Nanobody design against a gammaproteobacterial toxin

The nanobody covered a surface formed by two helices and a short strand of a toxin from Gammaproteobacteria, where hydrophobic side chains lay among charged and polar ones. All structures and outcomes here were computed by a predictive model rather than measured, and real binding may differ.

Target sequence: MYELSEAAAKDIEQILQRSIVDFGLAQTEIYFHSLKTCLELLGENPGMGGGADDIRQGYRRFAHESHVIFYRASEQGILVVRILHKRMDANKHIEK

Starting nanobody: QVQLQESGGGLVQPGGSLRLSCAASGSISSLFLMGWYRQAPGKQRELVAAITSGGTPDYADSVKGRFTISRDNAKNTVYLQMNSLKPEDTAVYYCTAIDYRTLEEYWGQGTQVTVSS

Structure prediction before any mutation:
Amino acid sequence: MYELSEAAAKDIEQILQRSIVDFGLAQTEIYFHSLKTCLELLGENPGMGGGADDIRQGYRRFAHESHVIFYRASEQGILVVRILHKRMDANKHIEK
Amino acid sequence: QVQLQESGGGLVQPGGSLRLSCAASGSISSLFLMGWYRQAPGKQRELVAAITSGGTPDYADSVKGRFTISRDNAKNTVYLQMNSLKPEDTAVYYCTAIDYRTLEEYWGQGTQVTVSS
């Protein structure tokens, strides 16, 4: 089980919109399902990612394709905090 | 929850036209991408066309120039205008939508399009 923060949902919308423009619908559909599968796995296995306590205590991170998923554990799985391109500075984009 | 209702399918001669409609209802405020898949007997389902909430369309190569997708946000309805139909366009056409806040993918029940002489 996974839940998306409002910021993470917005991140996904922007990622999908960019992908349609840059790569087209077929490739975007593949990426969408791959991302959803990854989030489901993280929800079943919250410890899969590496620690991200350098960003905020209790946060974890997991790389997926060109993005990094930042999340924390929750009672029913994970809460996804942000999904950022791996070249972004997470400290500038994640509130502490 | 989102419900999708297709209409407009039927039997048409080669070279003919049909217009499919898909009306969305329910919790529709975060629907990002709406579109159409089709599945012919014995074949895998394939993406035909889709359109973003901002009106950006894209098409499978097999239908470019013949099919046009459009969206009426006031009616929460997506249309597929199918022109110059060929027998290979025969399939069940499914409306789909993606909600970006939940990552849920919604499907209609499908509408049959048959192109034969």
């Amino acid at each position: 089980m996974y839940e998306l923060s409002e910021a993470a949902a917005k991140d996904i919308e922007q990622i999908l919109q960019r992908s349609i423009v840059d790569f087209g619908l077929a490739q975007t559909e593949i990426y969408f399902h791959s991302l959803k599968t990854c989030l489901e796995l993280l929800g079943e296995n919250p410890g899969m990612g590496g620690g991200a306590d350098d960003i905020r205590q209790g946060y974890r991170r997991f790389a997926h394709e060109s993005h990094v998923i930042f999340y924390r554990a929750s009672e029913q799985g994970i809460l996804v905090v942000r999904i950022l391109h791996k070249r972004m500075d997470a400290n500038k984009h994640i509130e502490k | 929850q989102v419900q999708l209702q297709e209409s407009g399918g039927g039997l048409v001669q080669p070279g003919g036209s049909l217009r499919l409609s898909c009306a969305a209802s329910g919790s529709i405020s975060s629907l990002f991408l709406m579109g159409w898949y089709r599945q012919a007997p014995g074949k895998q389902r394939e993406l035909v066309a889709a359109i973003t909430s901002g009106g950006t369309p894209d098409y499978a190569d097999s239908v470019k120039g013949r099919f046009t997708i459009s969206r009426d946000n006031a009616k929460n309805t997506v249309y597929l205008q199918m022109n110059s139909l060929k027998p290979e366009d025969t399939a069940v056409y499914y409306c789909t939508a993606i909600d970006y806040r939940t990552l849920e993918e919604y499907w209609g029940q499908g509408t049959q399009v048959t192109v034969s002489s």

Initially, CDR1 and CDR2 lay along the target's first helix and around its Leu25, while CDR3 reached both helices and the strand. Each design was made from, and compared with, the best so far, called the reference.

The first design combined p.Gly54Ala + p.Asp58Glu + p.Thr102Ala + p.Glu105Arg. Binder Gly54 had lacked a steady contact, Asp58 had hydrogen-bonded to the target's Leu25 backbone, Thr102 had grazed target Tyr2, and Glu105 had bonded to target His33 near the like-charged Glu29. The combination was computed to be favorable and became the reference. Ala54 met target Gln17, Glu58 still touched Leu25, Ala102 stayed peripheral, and Arg105 formed a salt bridge with target Glu29. Relief of charge repulsion may have helped, although no replacement was isolated.

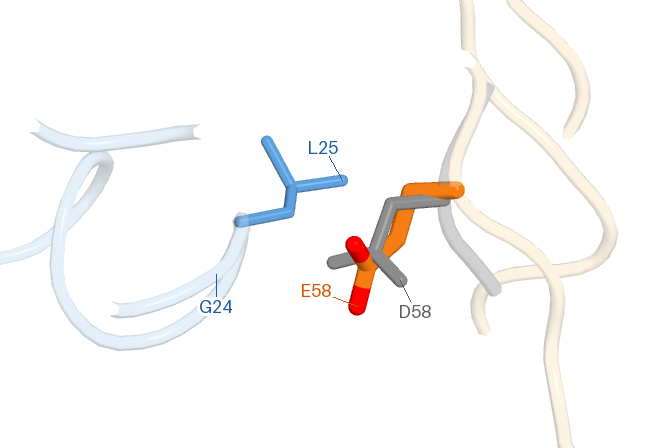
The p.Asp58Glu replacement is shown with the old side chain gray, the new one orange, and target Gly24 and Leu25 blue. In every panel, a dashed line is a polar contact in that particular model; the text counts only contacts that most of the models share.

In CDR1, p.Phe32Lys replaced a ring resting against target Leu16, Gln17 and Ile20. This design came out behind in the prediction. The lysine paired with target Glu13 but left Leu16 and Ile20, suggesting that a salt bridge could not repay the lost hydrophobic contact.

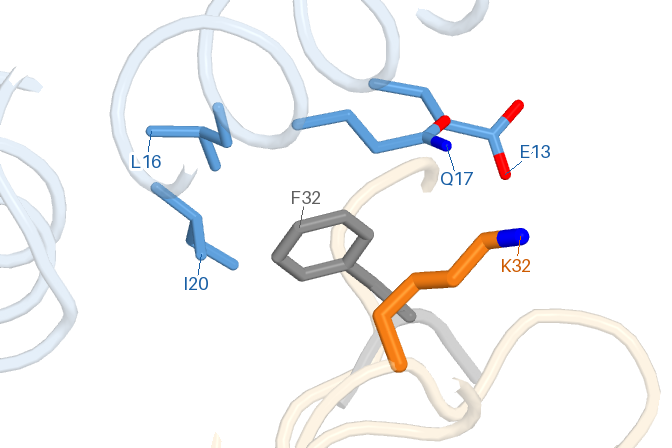
Binder p.Phe32Lys is shown with target Glu13, Leu16, Gln17 and Ile20.

With p.Tyr100Asn, CDR3 exchanged a ring lying over target Ala9 and Glu13 for an amide. The result was expected to be a weaker binder. Asparagine hydrogen-bonded to the Ala9 backbone but probably covered the helix less well than the flat ring.

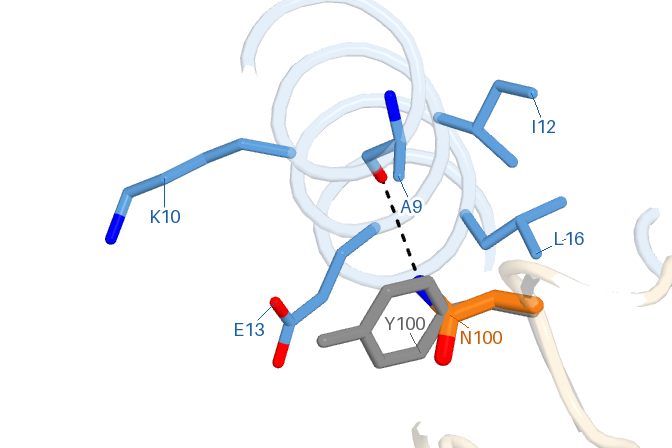
Binder p.Tyr100Asn appears beside target Ala9, Ile12 and Glu13.

Next came p.Ile98Glu + p.Glu104Phe, where the isoleucine had touched target Phe32 and the glutamate had paired with target Lys36. The design was far inferior by the score. Binder Glu98 sat near the target's acidic Glu29, and Phe104 only brushed target Phe32. Both repulsion and the missing salt bridge could have contributed.

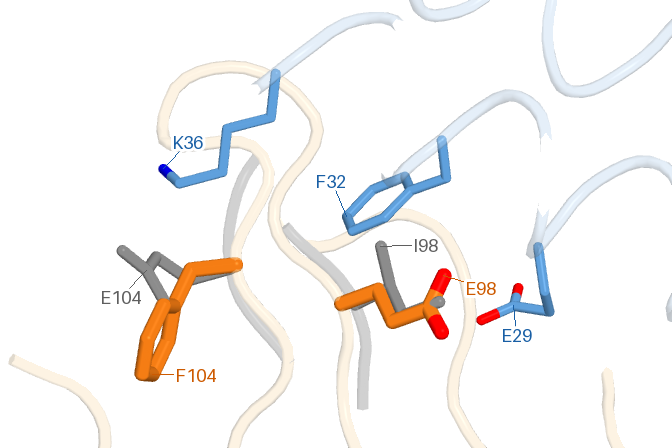
Target Glu29, Phe32 and Lys36 accompany p.Ile98Glu + p.Glu104Phe.

Another design carried p.Ser53Asp + p.Tyr100Pro + p.Leu103Thr + p.Arg105Thr. On the target, the serine had skimmed Glu13, the tyrosine had covered Ala9 and Glu13, the leucine had met Ile12, Phe32 and Lys36, and the arginine had paired with Glu29. The set was computed to be strongly unfavorable. Binder Pro100 and Thr103 still made contacts, but Asp53 faced the like charge of target Glu13, Thr103 missed target Phe32, and the Glu29 salt bridge vanished. Any of the four could have been costly.

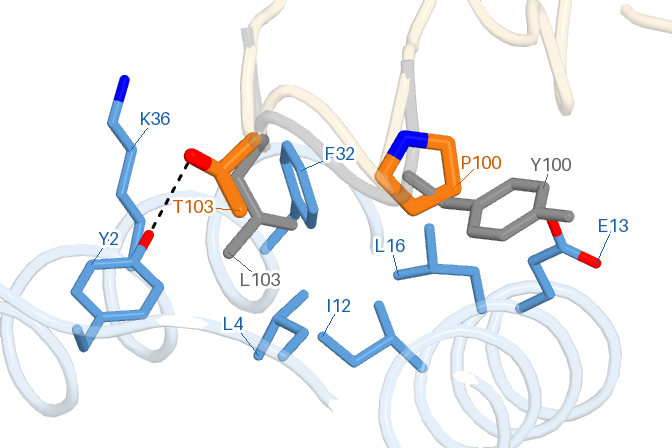
Binder p.Tyr100Pro + p.Leu103Thr is drawn with target Tyr2, Ile12, Glu13, Leu16, Phe32 and Lys36.

The replacement p.Asp99Glu lengthened a side chain at the fringe of target Phe32. It came out ahead in the prediction and was carried forward. Glu99 itself remained marginal, but binder Arg101 gained a backbone hydrogen bond to target Tyr2 and contacts with target Leu4 and Ala9. The benefit may have come indirectly, through the shape of CDR3.

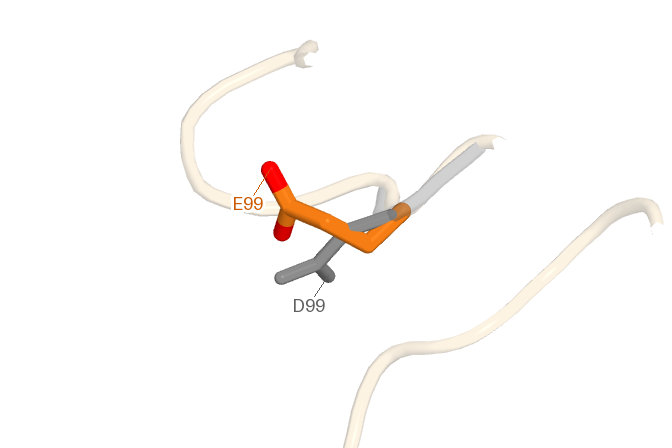
Binder p.Asp99Glu is shown with no target residue near enough to draw.

In p.Arg101Tyr + p.Glu104Ile, the arginine had held those contacts and a salt bridge to target Glu6, while the glutamate had paired with target Lys36. This was expected to be a much weaker binder. The new residues could not be placed reliably, so removal of both charge pairs was only a plausible explanation.

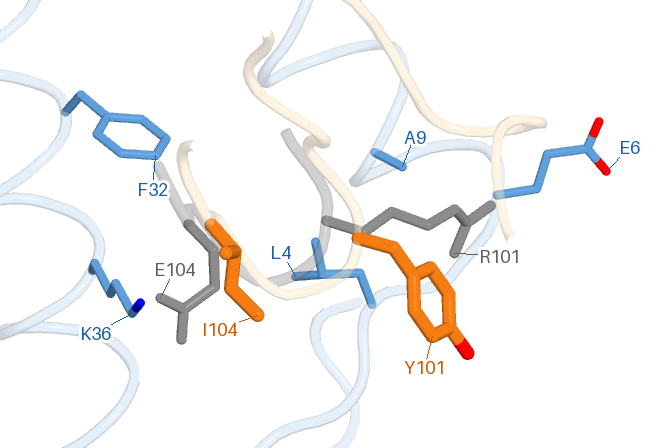
Binder p.Arg101Tyr + p.Glu104Ile appears with target Leu4, Glu6, Ala9, Phe32 and Lys36.

The pair p.Thr52Ile + p.Leu103Phe changed a threonine that bonded to target Gln17 and touched Ile20, and a leucine seated against target Phe32, Leu35 and Lys36. By the score, it was inferior. Phe103 also reached target Ile12 and Leu39 but lost the backbone bond to Lys36, and binder positions 52 and 56 lost their hydrogen bonds to Gln17. Wider hydrophobic contact apparently did not offset these losses.

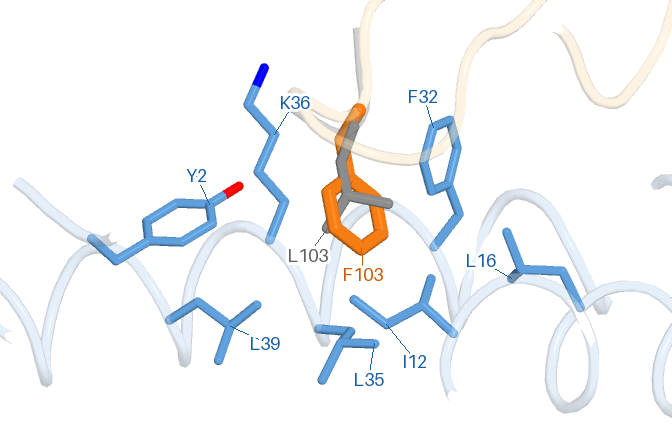
Binder p.Leu103Phe is shown among target Ile12, Phe32, Leu35, Lys36 and Leu39.

With p.Arg105Gln, a neutral amide replaced the salt-bridge partner of target Glu29. The prediction was about level, and the reference kept arginine. Glutamine only grazed target Glu29, Phe32 and His33, which suggested that this salt bridge was dispensable.

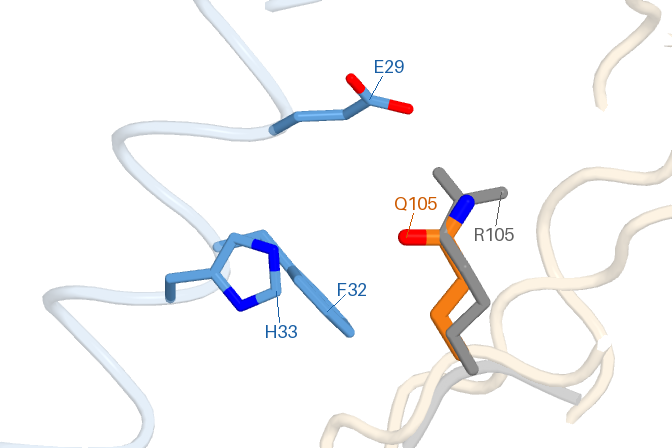
Target Glu29, Phe32 and His33 are drawn around p.Arg105Gln.

The replacement p.Ile98Met put an unbranched chain where isoleucine had leaned on target Phe32. It was superior by the score and entered the reference. Methionine touched target Glu29 as well as Phe32, and the binder's own Phe32 now met that target ring too. Binder Ser53 took over from Thr52 in bonding to target Gln17. A flexible, uncharged chain probably fitted better between the ring and the acid.

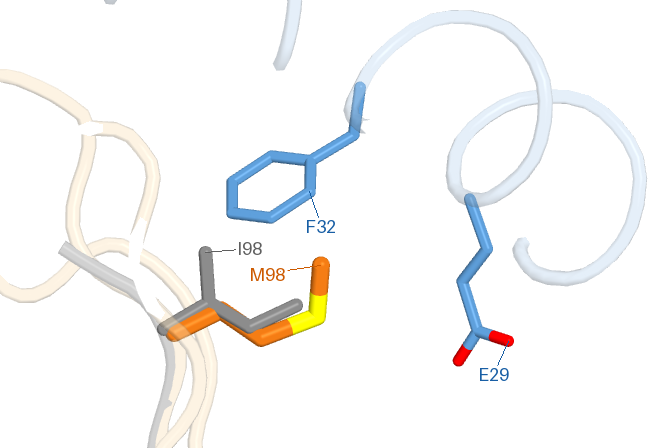
Binder p.Ile98Met appears beside target Glu29 and Phe32.

In CDR2, p.Ala50Leu + p.Glu58Leu altered two neighbours of target Leu25, which the alanine had skimmed and the glutamate had touched while bonding to its backbone. The pair was computed to be unfavorable. Leu50 met Leu25 and Leu58 met target Ile20, but the hydrogen bond disappeared, and binder Phe32, Leu33 and Met98 each lost a contact. Added bulk may have displaced existing packing.

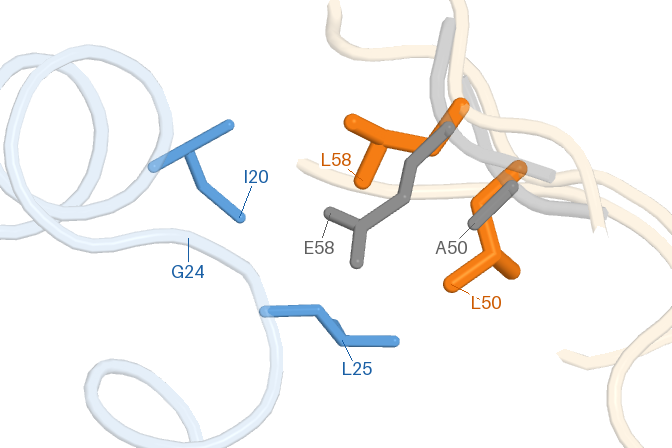
Binder p.Ala50Leu + p.Glu58Leu is shown with target Ile20, Gly24 and Leu25.

Then p.Tyr100Phe removed the hydroxyl from the ring over target Ala9 and Glu13. The score was essentially unchanged, and tyrosine stayed. Phenylalanine made the same contacts, implying that the ring mattered more than its hydroxyl.

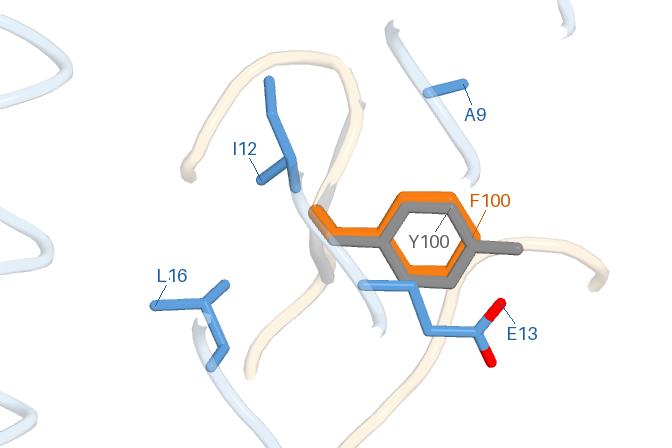
Target Ala9, Ile12, Glu13 and Leu16 accompany p.Tyr100Phe.

For p.Leu31Ile + p.Ala54Arg, the leucine had no lasting target contact and the alanine by now only brushed target Gln17. The design was expected to be a stronger binder and became the reference. Ile31 remained off the interface, Arg54 lay against Gln17, and binder Thr52 regained its hydrogen bond there. Fuller coverage of Gln17 was a possible reason, though the replacements were not tested separately.

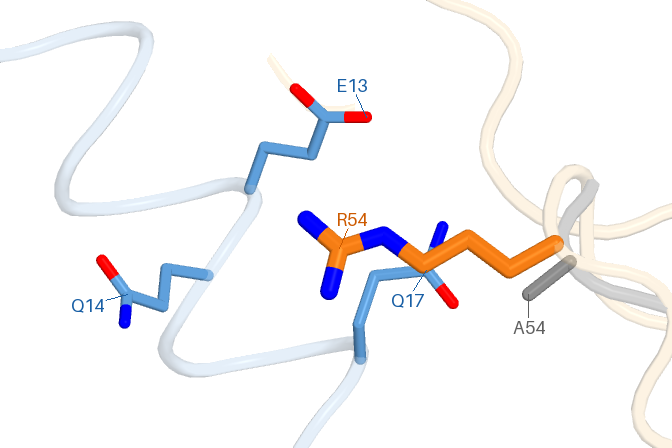
Binder p.Ala54Arg is drawn with target Glu13, Gln14 and Gln17.

The replacement p.Tyr100Arg put a positive charge where the ring had covered target Ala9 and Glu13. It came out far behind in the prediction. Arginine kept both contacts, bonded to the Ala9 backbone and formed a salt bridge with Glu13, so its contacts did not explain the result. The position seemed to prefer an aromatic ring.

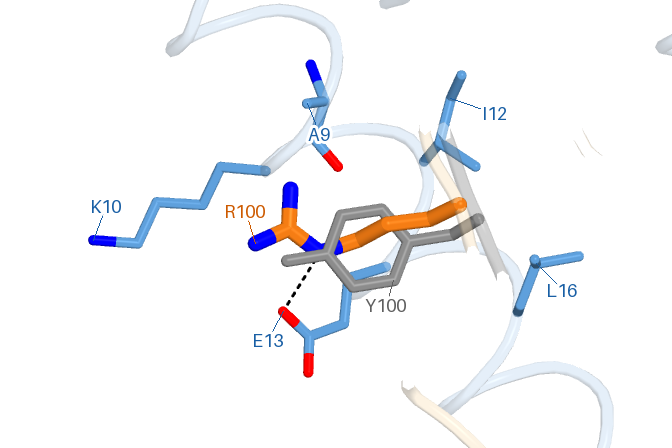
Binder p.Tyr100Arg appears with target Ala9, Ile12 and Glu13.

With p.Arg101His, a shorter side chain replaced the arginine that met target Tyr2, Leu4, Glu6 and Ala9. The change was computed to be unfavorable. Histidine only skimmed Leu4 and Ala9, probably lacking the reach and steady charge needed to pair with Glu6.

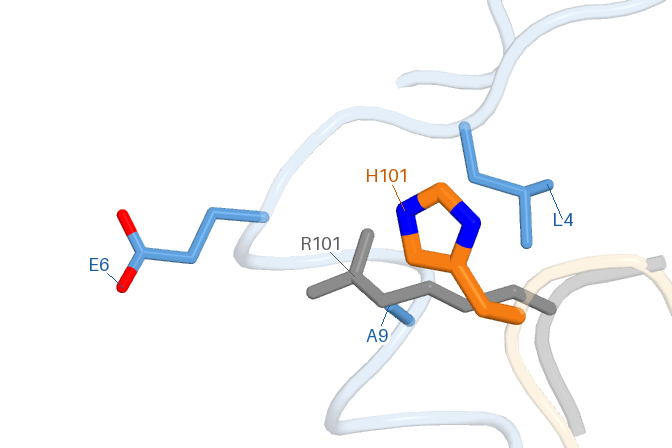
Target Leu4, Glu6 and Ala9 are shown beside p.Arg101His.

In p.Leu103Tyr, a phenol replaced the leucine against target Phe32, Leu35 and Lys36. The design was markedly inferior by the score. Tyrosine missed Leu35, the two chains' Phe32 rings parted, and binder Ala102 lost its backbone bond to target Tyr2. The ring was probably too bulky or polar for this site.

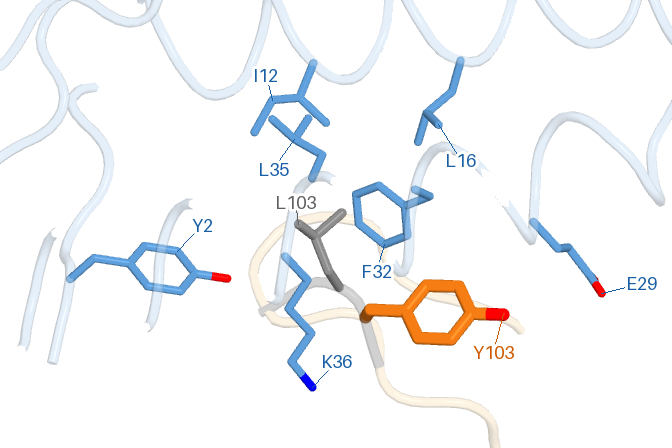
Binder p.Leu103Tyr is drawn with target Tyr2, Phe32, Leu35 and Lys36.

The best design overall carried p.Leu31Ile + p.Gly54Arg + p.Asp58Glu + p.Ile98Met + p.Asp99Glu + p.Thr102Ala + p.Glu105Arg. It came out far ahead of the start in the prediction, with a confidently modelled interface.

Final nanobody: QVQLQESGGGLVQPGGSLRLSCAASGSISSIFLMGWYRQAPGKQRELVAAITSRGTPEYADSVKGRFTISRDNAKNTVYLQMNSLKPEDTAVYYCTAMEYRALERYWGQGTQVTVSS

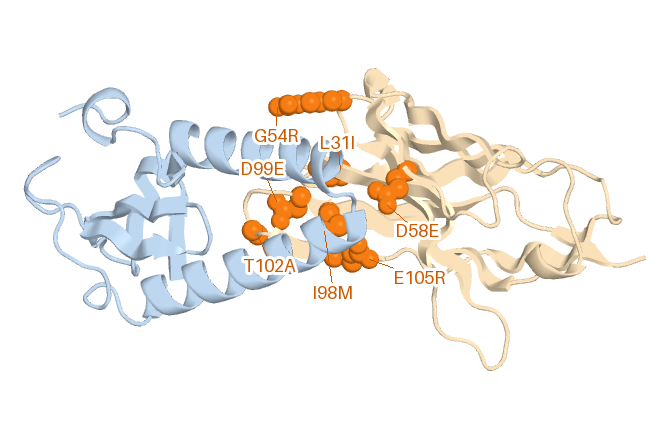
The final complex is shown with the target pale blue, the binder pale orange, and side chains differing from the start as orange spheres.

The predictions favored a hydrophobic centre with well-matched shapes: binder Phe32 against target Leu16 and Ile20, binder Met98 and Leu103 around target Phe32, and tyrosine or phenylalanine at position 100 over target Ala9 and Glu13. Around it, the favored designs paired binder Arg101 with target Glu6 and binder Glu104 with target Lys36, with glutamate at 99 apparently helping indirectly. In CDR2, they placed Thr52, Ser53 and Arg54 around target Gln17, and Glu58 at the target's Leu25 backbone. Position 105 accepted arginine or glutamine.

The predictions disfavored trading the rings at binder positions 32 and 100 for polar or charged groups, even with a new salt bridge, as well as histidine at 101 and tyrosine at 103. Evidence from combined replacements alone also argued against new acids near target Glu13 or Glu29, and against exchanging the hydrogen-bonding residues of CDR2 for hydrophobic bulk.